# Shaping a nanobody against a Vibrio DUF3024 protein

The target is a DUF3024 domain-containing protein from Vibrio, and the sequence here may be one domain of it. The site spans several of its strands and neighboring loops.

Target sequence: MSVSQMAIGRLYKSIELLCGQRNANVSVELGKCLYEPLEDGIELYQAHFLLDSQHSEYTSPVAKISYDSQSQLWQFYVPKSGDDELTWVPYQALPTTNNLENILDLLESDPSGCFWS

Starting nanobody (VHH): QVQLVESGGGLVQAGGSLRLSCAASGATSGRGLMTWFRQAPGKEREFVAAVMASGGMATYLPSVKGRFTISRDNAKNTVYLQMSSLKPEDTAVYYCGGFAYSPDDPNKLRKYWGQGTQVTVSS

Backbone model:
Amino acid sequence: MSVSQMAIGRLYKSIELLCGQRNANVSVELGKCLYEPLEDGIELYQAHFLLDSQHSEYTSPVAKISYDSQSQLWQFYVPKSGDDELTWVPYQALPTTNNLENILDLLESDPSGCFWS
Amino acid sequence: QVQLVESGGGLVQAGGSLRLSCAASGATSGRGLMTWFRQAPGKEREFVAAVMASGGMATYLPSVKGRFTISRDNAKNTVYLQMSSLKPEDTAVYYCGGFAYSPDDPNKLRKYWGQGTQVTVSS
């Protein structure tokens, strides 16, 4: 198993645990943490149970995490939403890291309150 | 360009069943998160169910949990909503939607919605 494959495997397990813990503790109004596996990473979403009257959408993007095998760095992105599209842009406080736990800690603690709304 | 087409709606008596389909077509993968919403006349749009592209995890509006099942057929690039024990309160236009990758930028996703399919549950 390559270094890249092991890194992605660690990511999937870590996100599964993070989402599982959040989903066990989150009220209905905050919605449910979901993820989409990628070839080189993962995208996080939140599915909301209450209607947002402004947008008619009950899913919102949370974050994207990818692994660059050449640099051996994790890349951490946050959503920038437009009318009919979503762009993942680097998270300014920690755009890259060699330690996945740094990203997981930020997602868990949500110090600016912007990941899980 | 991705297109989402819902089908399978219709008129059914209370207690009945329907299976809705949401087929994705176009150049992009249908691997984004897929969601079913519904909207009854004069009401706001309501989340019903969501499923990941992998088909592993799904979540449901509490009032439909146990009655509705969302699933995915990767070979057909299609998401289904199996509805059973239908109630008049389930009457609505059902839409599928989600995000799909743009083929020209791995960091760009486009939002997509279908045109909807009418479900009418008579008492």

The structures are computed rather than measured, so read every effect on binding as a prediction. Numbering is sequential along each chain. Each step edits the best design so far, called the template, and is judged against it.

## CDR2 and CDR1 along the strands

Step 1 puts glycine in place of Ala53 in CDR2. Alanine's contacts are unknown, since the starting nanobody cannot be placed reliably on the target. The variant shows a predicted affinity gain and becomes the template. Gly53 makes a backbone hydrogen bond to target Glu36, perhaps because losing the methyl group lets the loop bend or approach more closely.

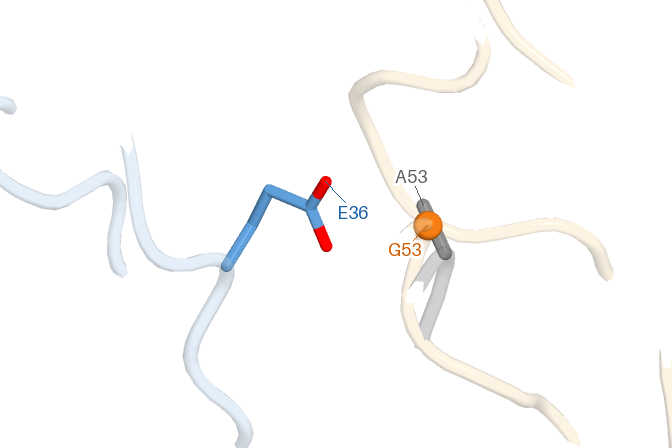
Glycine in place of Ala53, with the old side chain gray, the new residue orange and target Glu36 blue. The close-ups each come from a single predicted structure, whose polar contacts are dashed; the description keeps to bonds found in a majority of the models.

Step 2 tries tryptophan in place of Leu33, which rests on target Leu34, Tyr45 and Thr59, and asparagine in place of Gly53, the partner of target Glu36. Once both are in the sequence, predicted affinity is far lower. No reliable complex emerges, and either larger residue could be crowding the interface.

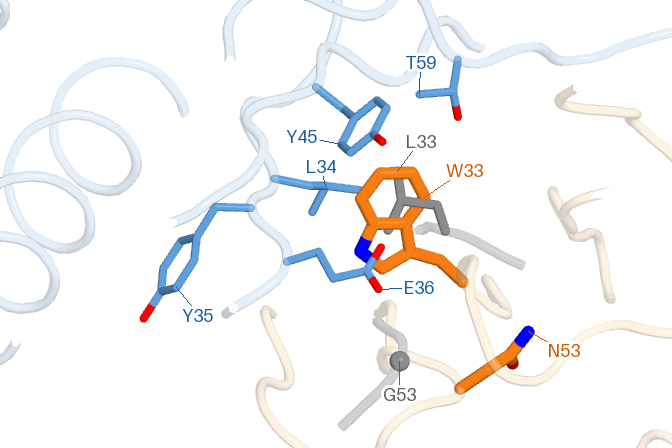
Tryptophan in place of Leu33 and asparagine in place of Gly53, near target Leu34, Glu36 and Tyr45.

## CDR3 and CDR1 among acidic and aromatic residues

Step 3 sets arginine in place of Tyr101, a CDR3 residue that lies against target Glu43 and hydrogen-bonds to it. With this edit, the binder is expected to bind better, and Arg101 is kept. It forms a salt bridge with that glutamate, and the charge pairing likely helps. Binder Ser54 and Phe99 also gain contact with target Pro37 and Tyr45, respectively.

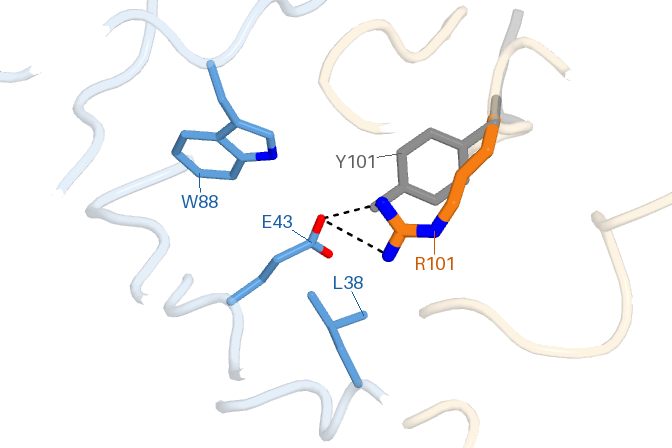
Arginine in place of Tyr101, near target Leu38, Glu43 and Trp88.

Step 4 puts tryptophan in place of Phe99, which touches target Tyr45 and Leu86. The prediction is near parity, so the template stays. Trp99 hydrogen-bonds to target Thr59 and meets Pro61 and Leu86, but leaves Tyr45. Other contacts shift too, and the gains and losses may cancel.

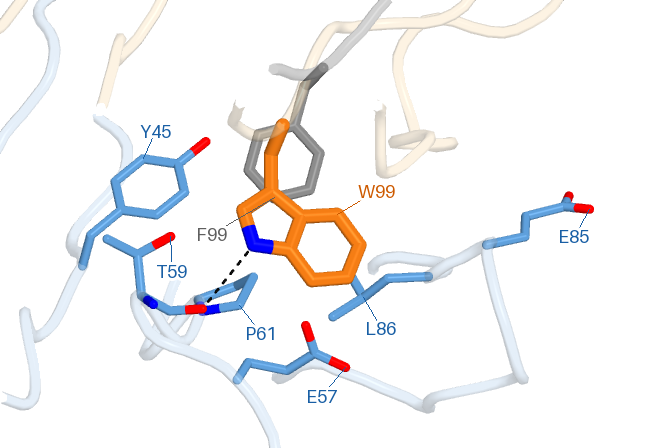
Tryptophan in place of Phe99, near target Tyr45, Thr59, Pro61 and Leu86.

Step 5 combines isoleucine in place of Leu33 with arginine in place of Lys111. The leucine touches target Leu34, Tyr45 and Thr59, while the lysine hydrogen-bonds to the target backbone at Gly82 and Asp84. Once both are in, predicted affinity is about unchanged, and neither is kept. Arg111 trades target Gly82 for a salt bridge with Glu57, while Ile33 loses target Leu34, possibly an even exchange.

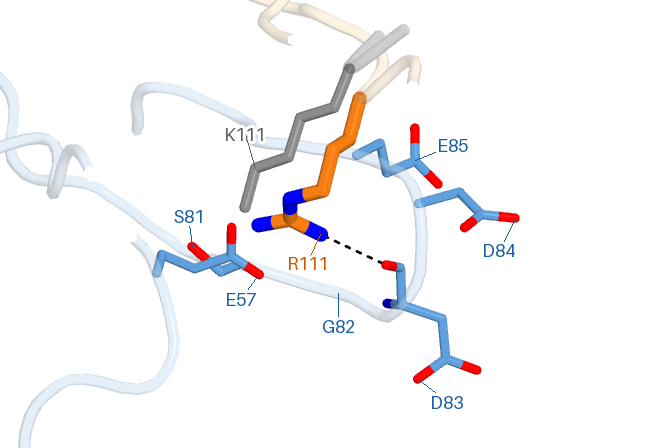
Arginine in place of Lys111, near target Glu57, Gly82 and Asp84.

Step 6 tests isoleucine in place of Leu33 alone, on the same patch. With it, the binder is expected to bind about the same, and the template stands. Ile33 retains target Tyr45 and Thr59, suggesting that either aliphatic shape serves.

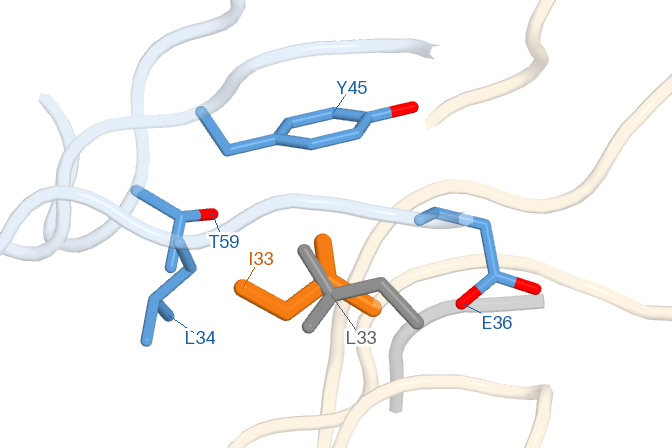
Isoleucine in place of Leu33, near target Leu34, Tyr45 and Thr59.

Step 7 introduces histidine in place of Gly53, beside target Glu36, and isoleucine in place of Asn107, which hydrogen-bonds to target Lys64 and the Trp88 backbone and touches Tyr77. The variant shows a large predicted loss and has no dependable placement. Crowding at 53 or lost polar bonding at 107 could be responsible.

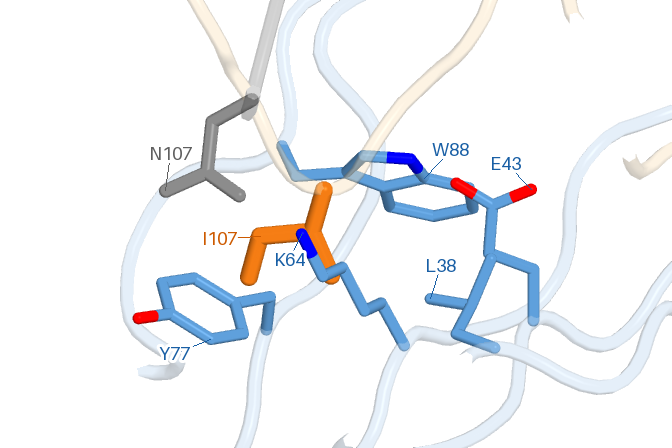
Isoleucine in place of Asn107, laid onto the template's pose near target Lys64, Tyr77 and Trp88.

Step 8 puts asparagine in place of Arg101, the salt-bridge partner of target Glu43. Once it is in the sequence, predicted affinity is far lower, and the binding geometry is uncertain. Asparagine is neutral and probably too short to reach the glutamate as arginine and tyrosine do.

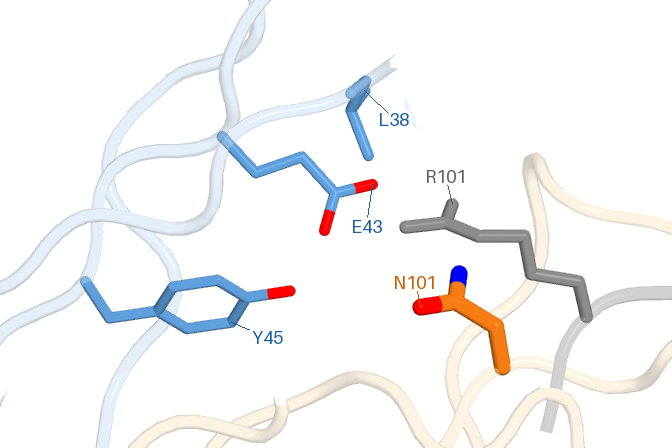
Asparagine in place of Arg101, near target Leu38, Glu43 and Tyr45.

## Around target Leu34 and Tyr45

Step 9 brings threonine in place of Gly32, which grazes target Glu36, and serine in place of Ala58, which has no lasting target contact. With both, the binder is expected to bind better, and they join the template. Thr32 hydrogen-bonds to target Tyr45, Ser58 finds no steady partner, and binder Leu109 gains target Trp88. The new hydrogen bond is a plausible cause, but neither edit is tested alone.

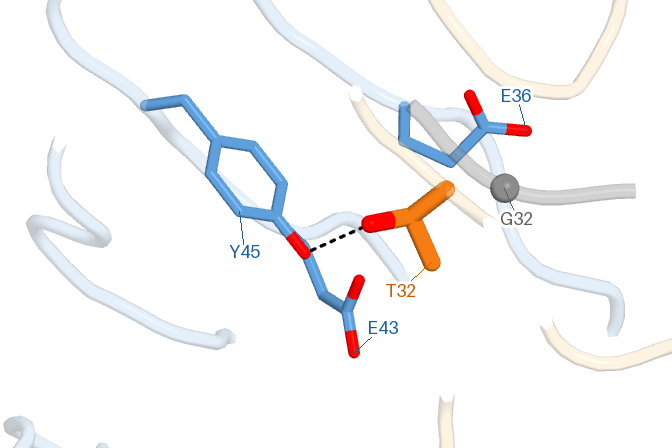
Threonine in place of Gly32, near target Glu36, Glu43 and Tyr45.

Step 10 tries arginine in place of Met52 and glutamine in place of Gly53. The methionine lies across target Leu34, Tyr35, Glu36 and Tyr45, next to the glycine's backbone bond. The result is a large predicted loss, with no trustworthy complex. A charge on this largely nonpolar patch could be costly, as could bulk at 53.

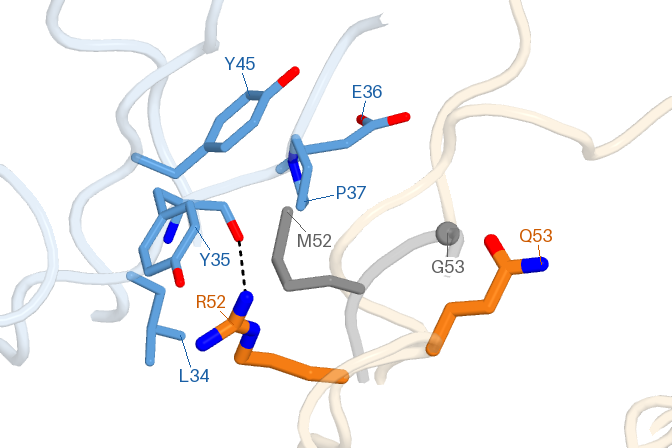
Arginine in place of Met52 and glutamine in place of Gly53, near target Leu34, Tyr35, Glu36 and Tyr45.

Step 11 puts threonine in place of Leu33, now resting on target Tyr45 and Thr59, and serine in place of Lys108, which brushes target Glu85, Leu86 and Thr87. Once both are in, predicted affinity is much lower, and the binder cannot be placed reliably. Reduced hydrophobic packing or a lost positive charge may be at fault.

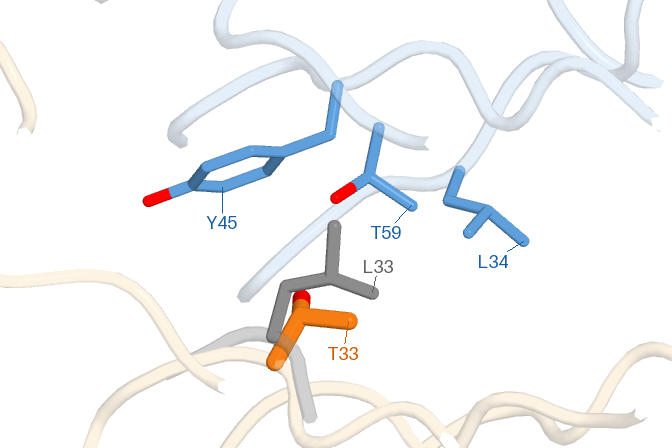
Threonine in place of Leu33, laid onto the template's pose near target Leu34, Tyr45 and Thr59.

Step 12 sets glycine in place of Ala50, which lightly contacts target Leu34. With this edit, the binder is expected to bind worse. Gly50 has no steady partner, and binder Phe99 loses target Leu86, although binder Leu33 regains target Leu34. These contacts explain little, but the methyl group may support the nanobody's own structure.

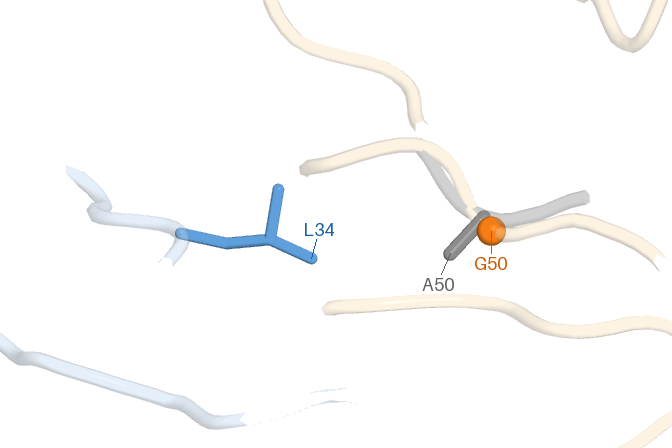
Glycine in place of Ala50, near target Leu34.

## From target Glu57 and Thr59 across to Glu43

Step 13 puts asparagine in place of Lys111, which now forms a salt bridge with target Glu57 and pairs backbones with target Asp84. The variant shows a large predicted loss and yields no reliable complex. These acidic loops probably prefer a long, basic side chain.

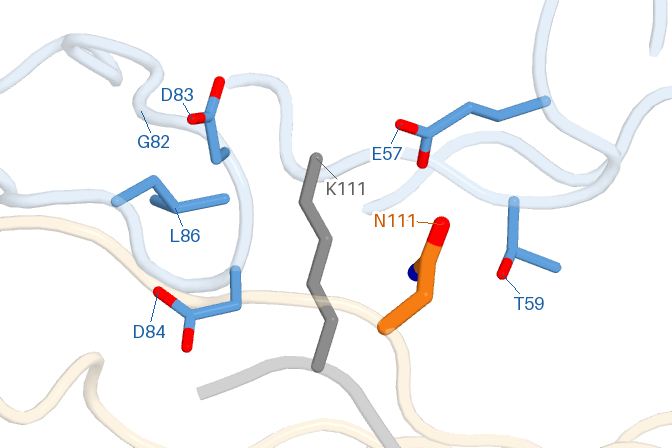
Asparagine in place of Lys111, laid onto the template's pose near target Glu57 and Asp84.

Step 14 tries aspartate in place of Leu33, against target Tyr45 and Thr59. Once it is in the sequence, predicted affinity is lower. Asp33 keeps target Thr59 but loses Tyr45, while binder Thr35 gains a hydrogen bond to target Thr59. A carboxylate likely suits the aromatic ring less well than a hydrocarbon does.

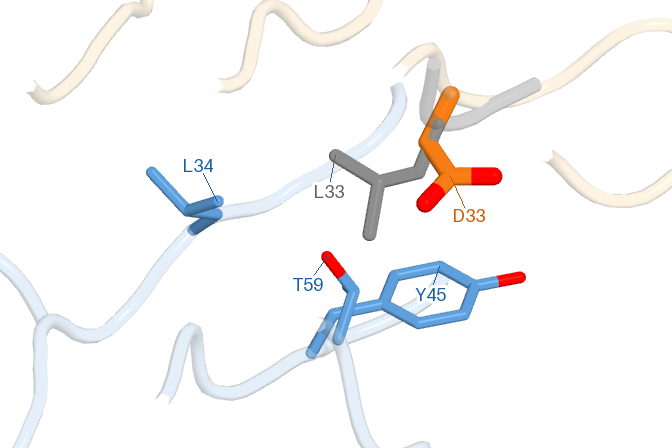
Aspartate in place of Leu33, near target Leu34, Tyr45 and Thr59.

Step 15 returns to isoleucine in place of Leu33 and arginine in place of Lys111, with the old residues' contacts as just described. With both, the binder is expected to bind better, and they enter the template. Ile33 keeps leucine's partners, and Arg111 adds packing against target Glu57 to the salt bridge, while binder Phe99 loses target Leu86. The same pair is neutral in step 5, so its value seems to depend on the template, which now carries Thr32 and Ser58.

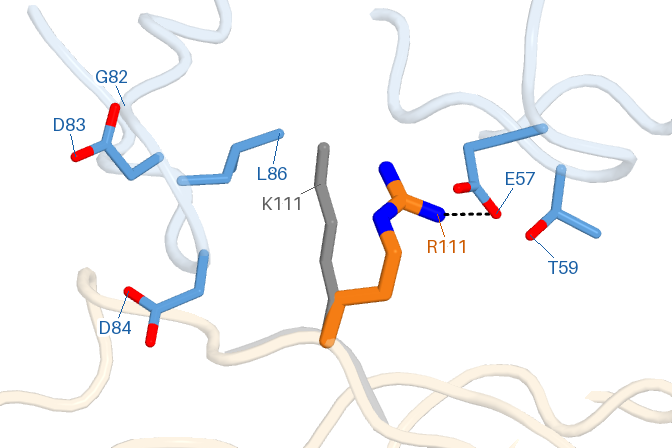
Arginine in place of Lys111, near target Glu57, Thr59 and Asp84.

Step 16 puts isoleucine in place of Phe99, now touching only target Pro61, and phenylalanine in place of Ala100, which has no steady partner. The variant shows a predicted gain, and both edits are kept. Ile99 settles on target Tyr45 and Thr59, while Phe100 makes no lasting target contact. Binder Thr32, Ser54 and Leu109 add contacts with target Tyr45, Glu36 and Pro61, respectively, although Arg111 loses its salt bridge. Either edit may help reseat the loops.

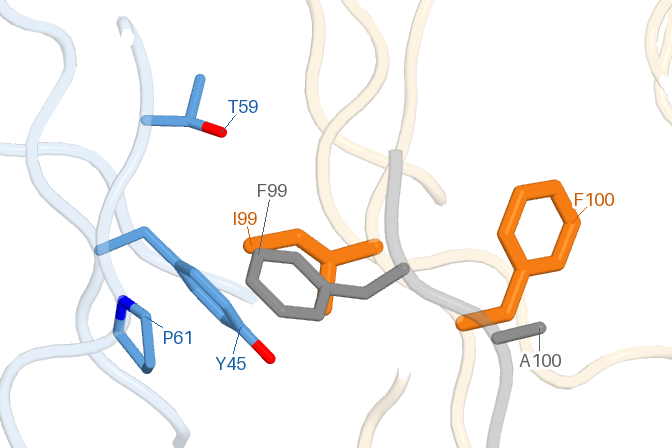
Isoleucine in place of Phe99 and phenylalanine in place of Ala100, with target Tyr45, Thr59 and Pro61.

Step 17 revisits asparagine in place of Arg101, which still pairs with target Glu43. Once it is in, predicted affinity is far lower, and no dependable complex forms. The intervening edits apparently cannot compensate for losing this arginine.

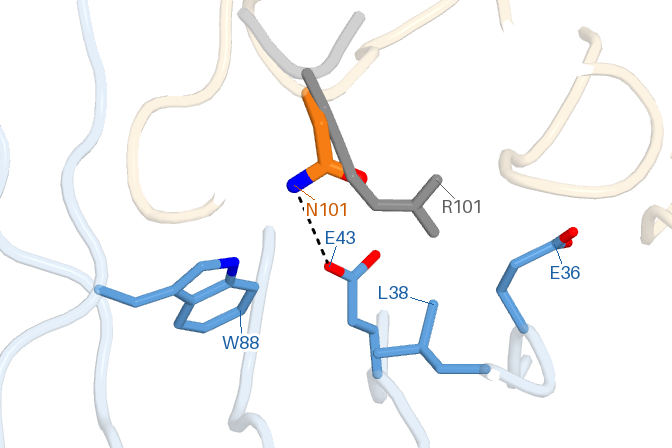
Asparagine in place of Arg101, near target Glu36, Leu38, Glu43 and Trp88.

## The whole interface

The best design is the template from step 16, with a confidently modeled interface and far better predicted binding than the start. It carries Thr32, Ile33, Gly53, Ser58, Ile99, Phe100, Arg101 and Arg111.

Final sequence: QVQLVESGGGLVQAGGSLRLSCAASGATSGRTIMTWFRQAPGKEREFVAAVMGSGGMSTYLPSVKGRFTISRDNAKNTVYLQMSSLKPEDTAVYYCGGIFRSPDDPNKLRRYWGQGTQVTVSS

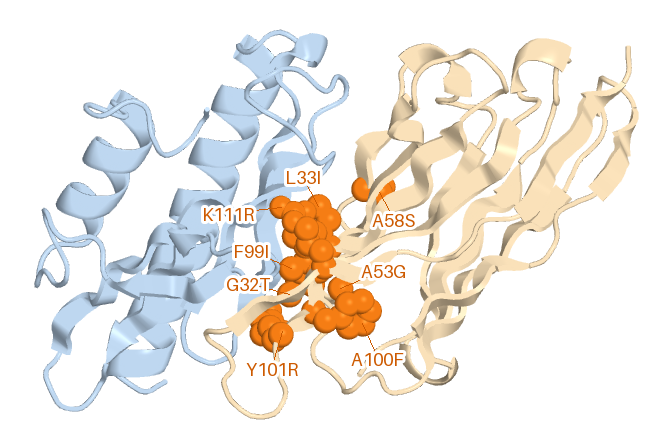
The final complex, with the target pale blue, the binder pale orange and side chains that differ from the start as orange spheres.

The predictions favor hydrophobic side chains at binder positions 33, 52 and 99 around target Tyr45, with a hydrogen-bonding threonine at 32. They favor glycine at 53 beside target Glu36, arginine at 101 facing target Glu43, and a long, basic residue at 111 near target Glu57. Unchanged residues also carry the modeled interface: binder Asn107 and Leu109 pair with the target backbone at Trp88 and Leu86, and framework Phe37, Arg45 and Phe47 gather around target Tyr58.

The predictions disfavor asparagine at binder positions 101 and 111, aspartate at 33 and glycine at 50. Larger residues at 53 also look risky, although those beyond alanine appear only alongside other edits.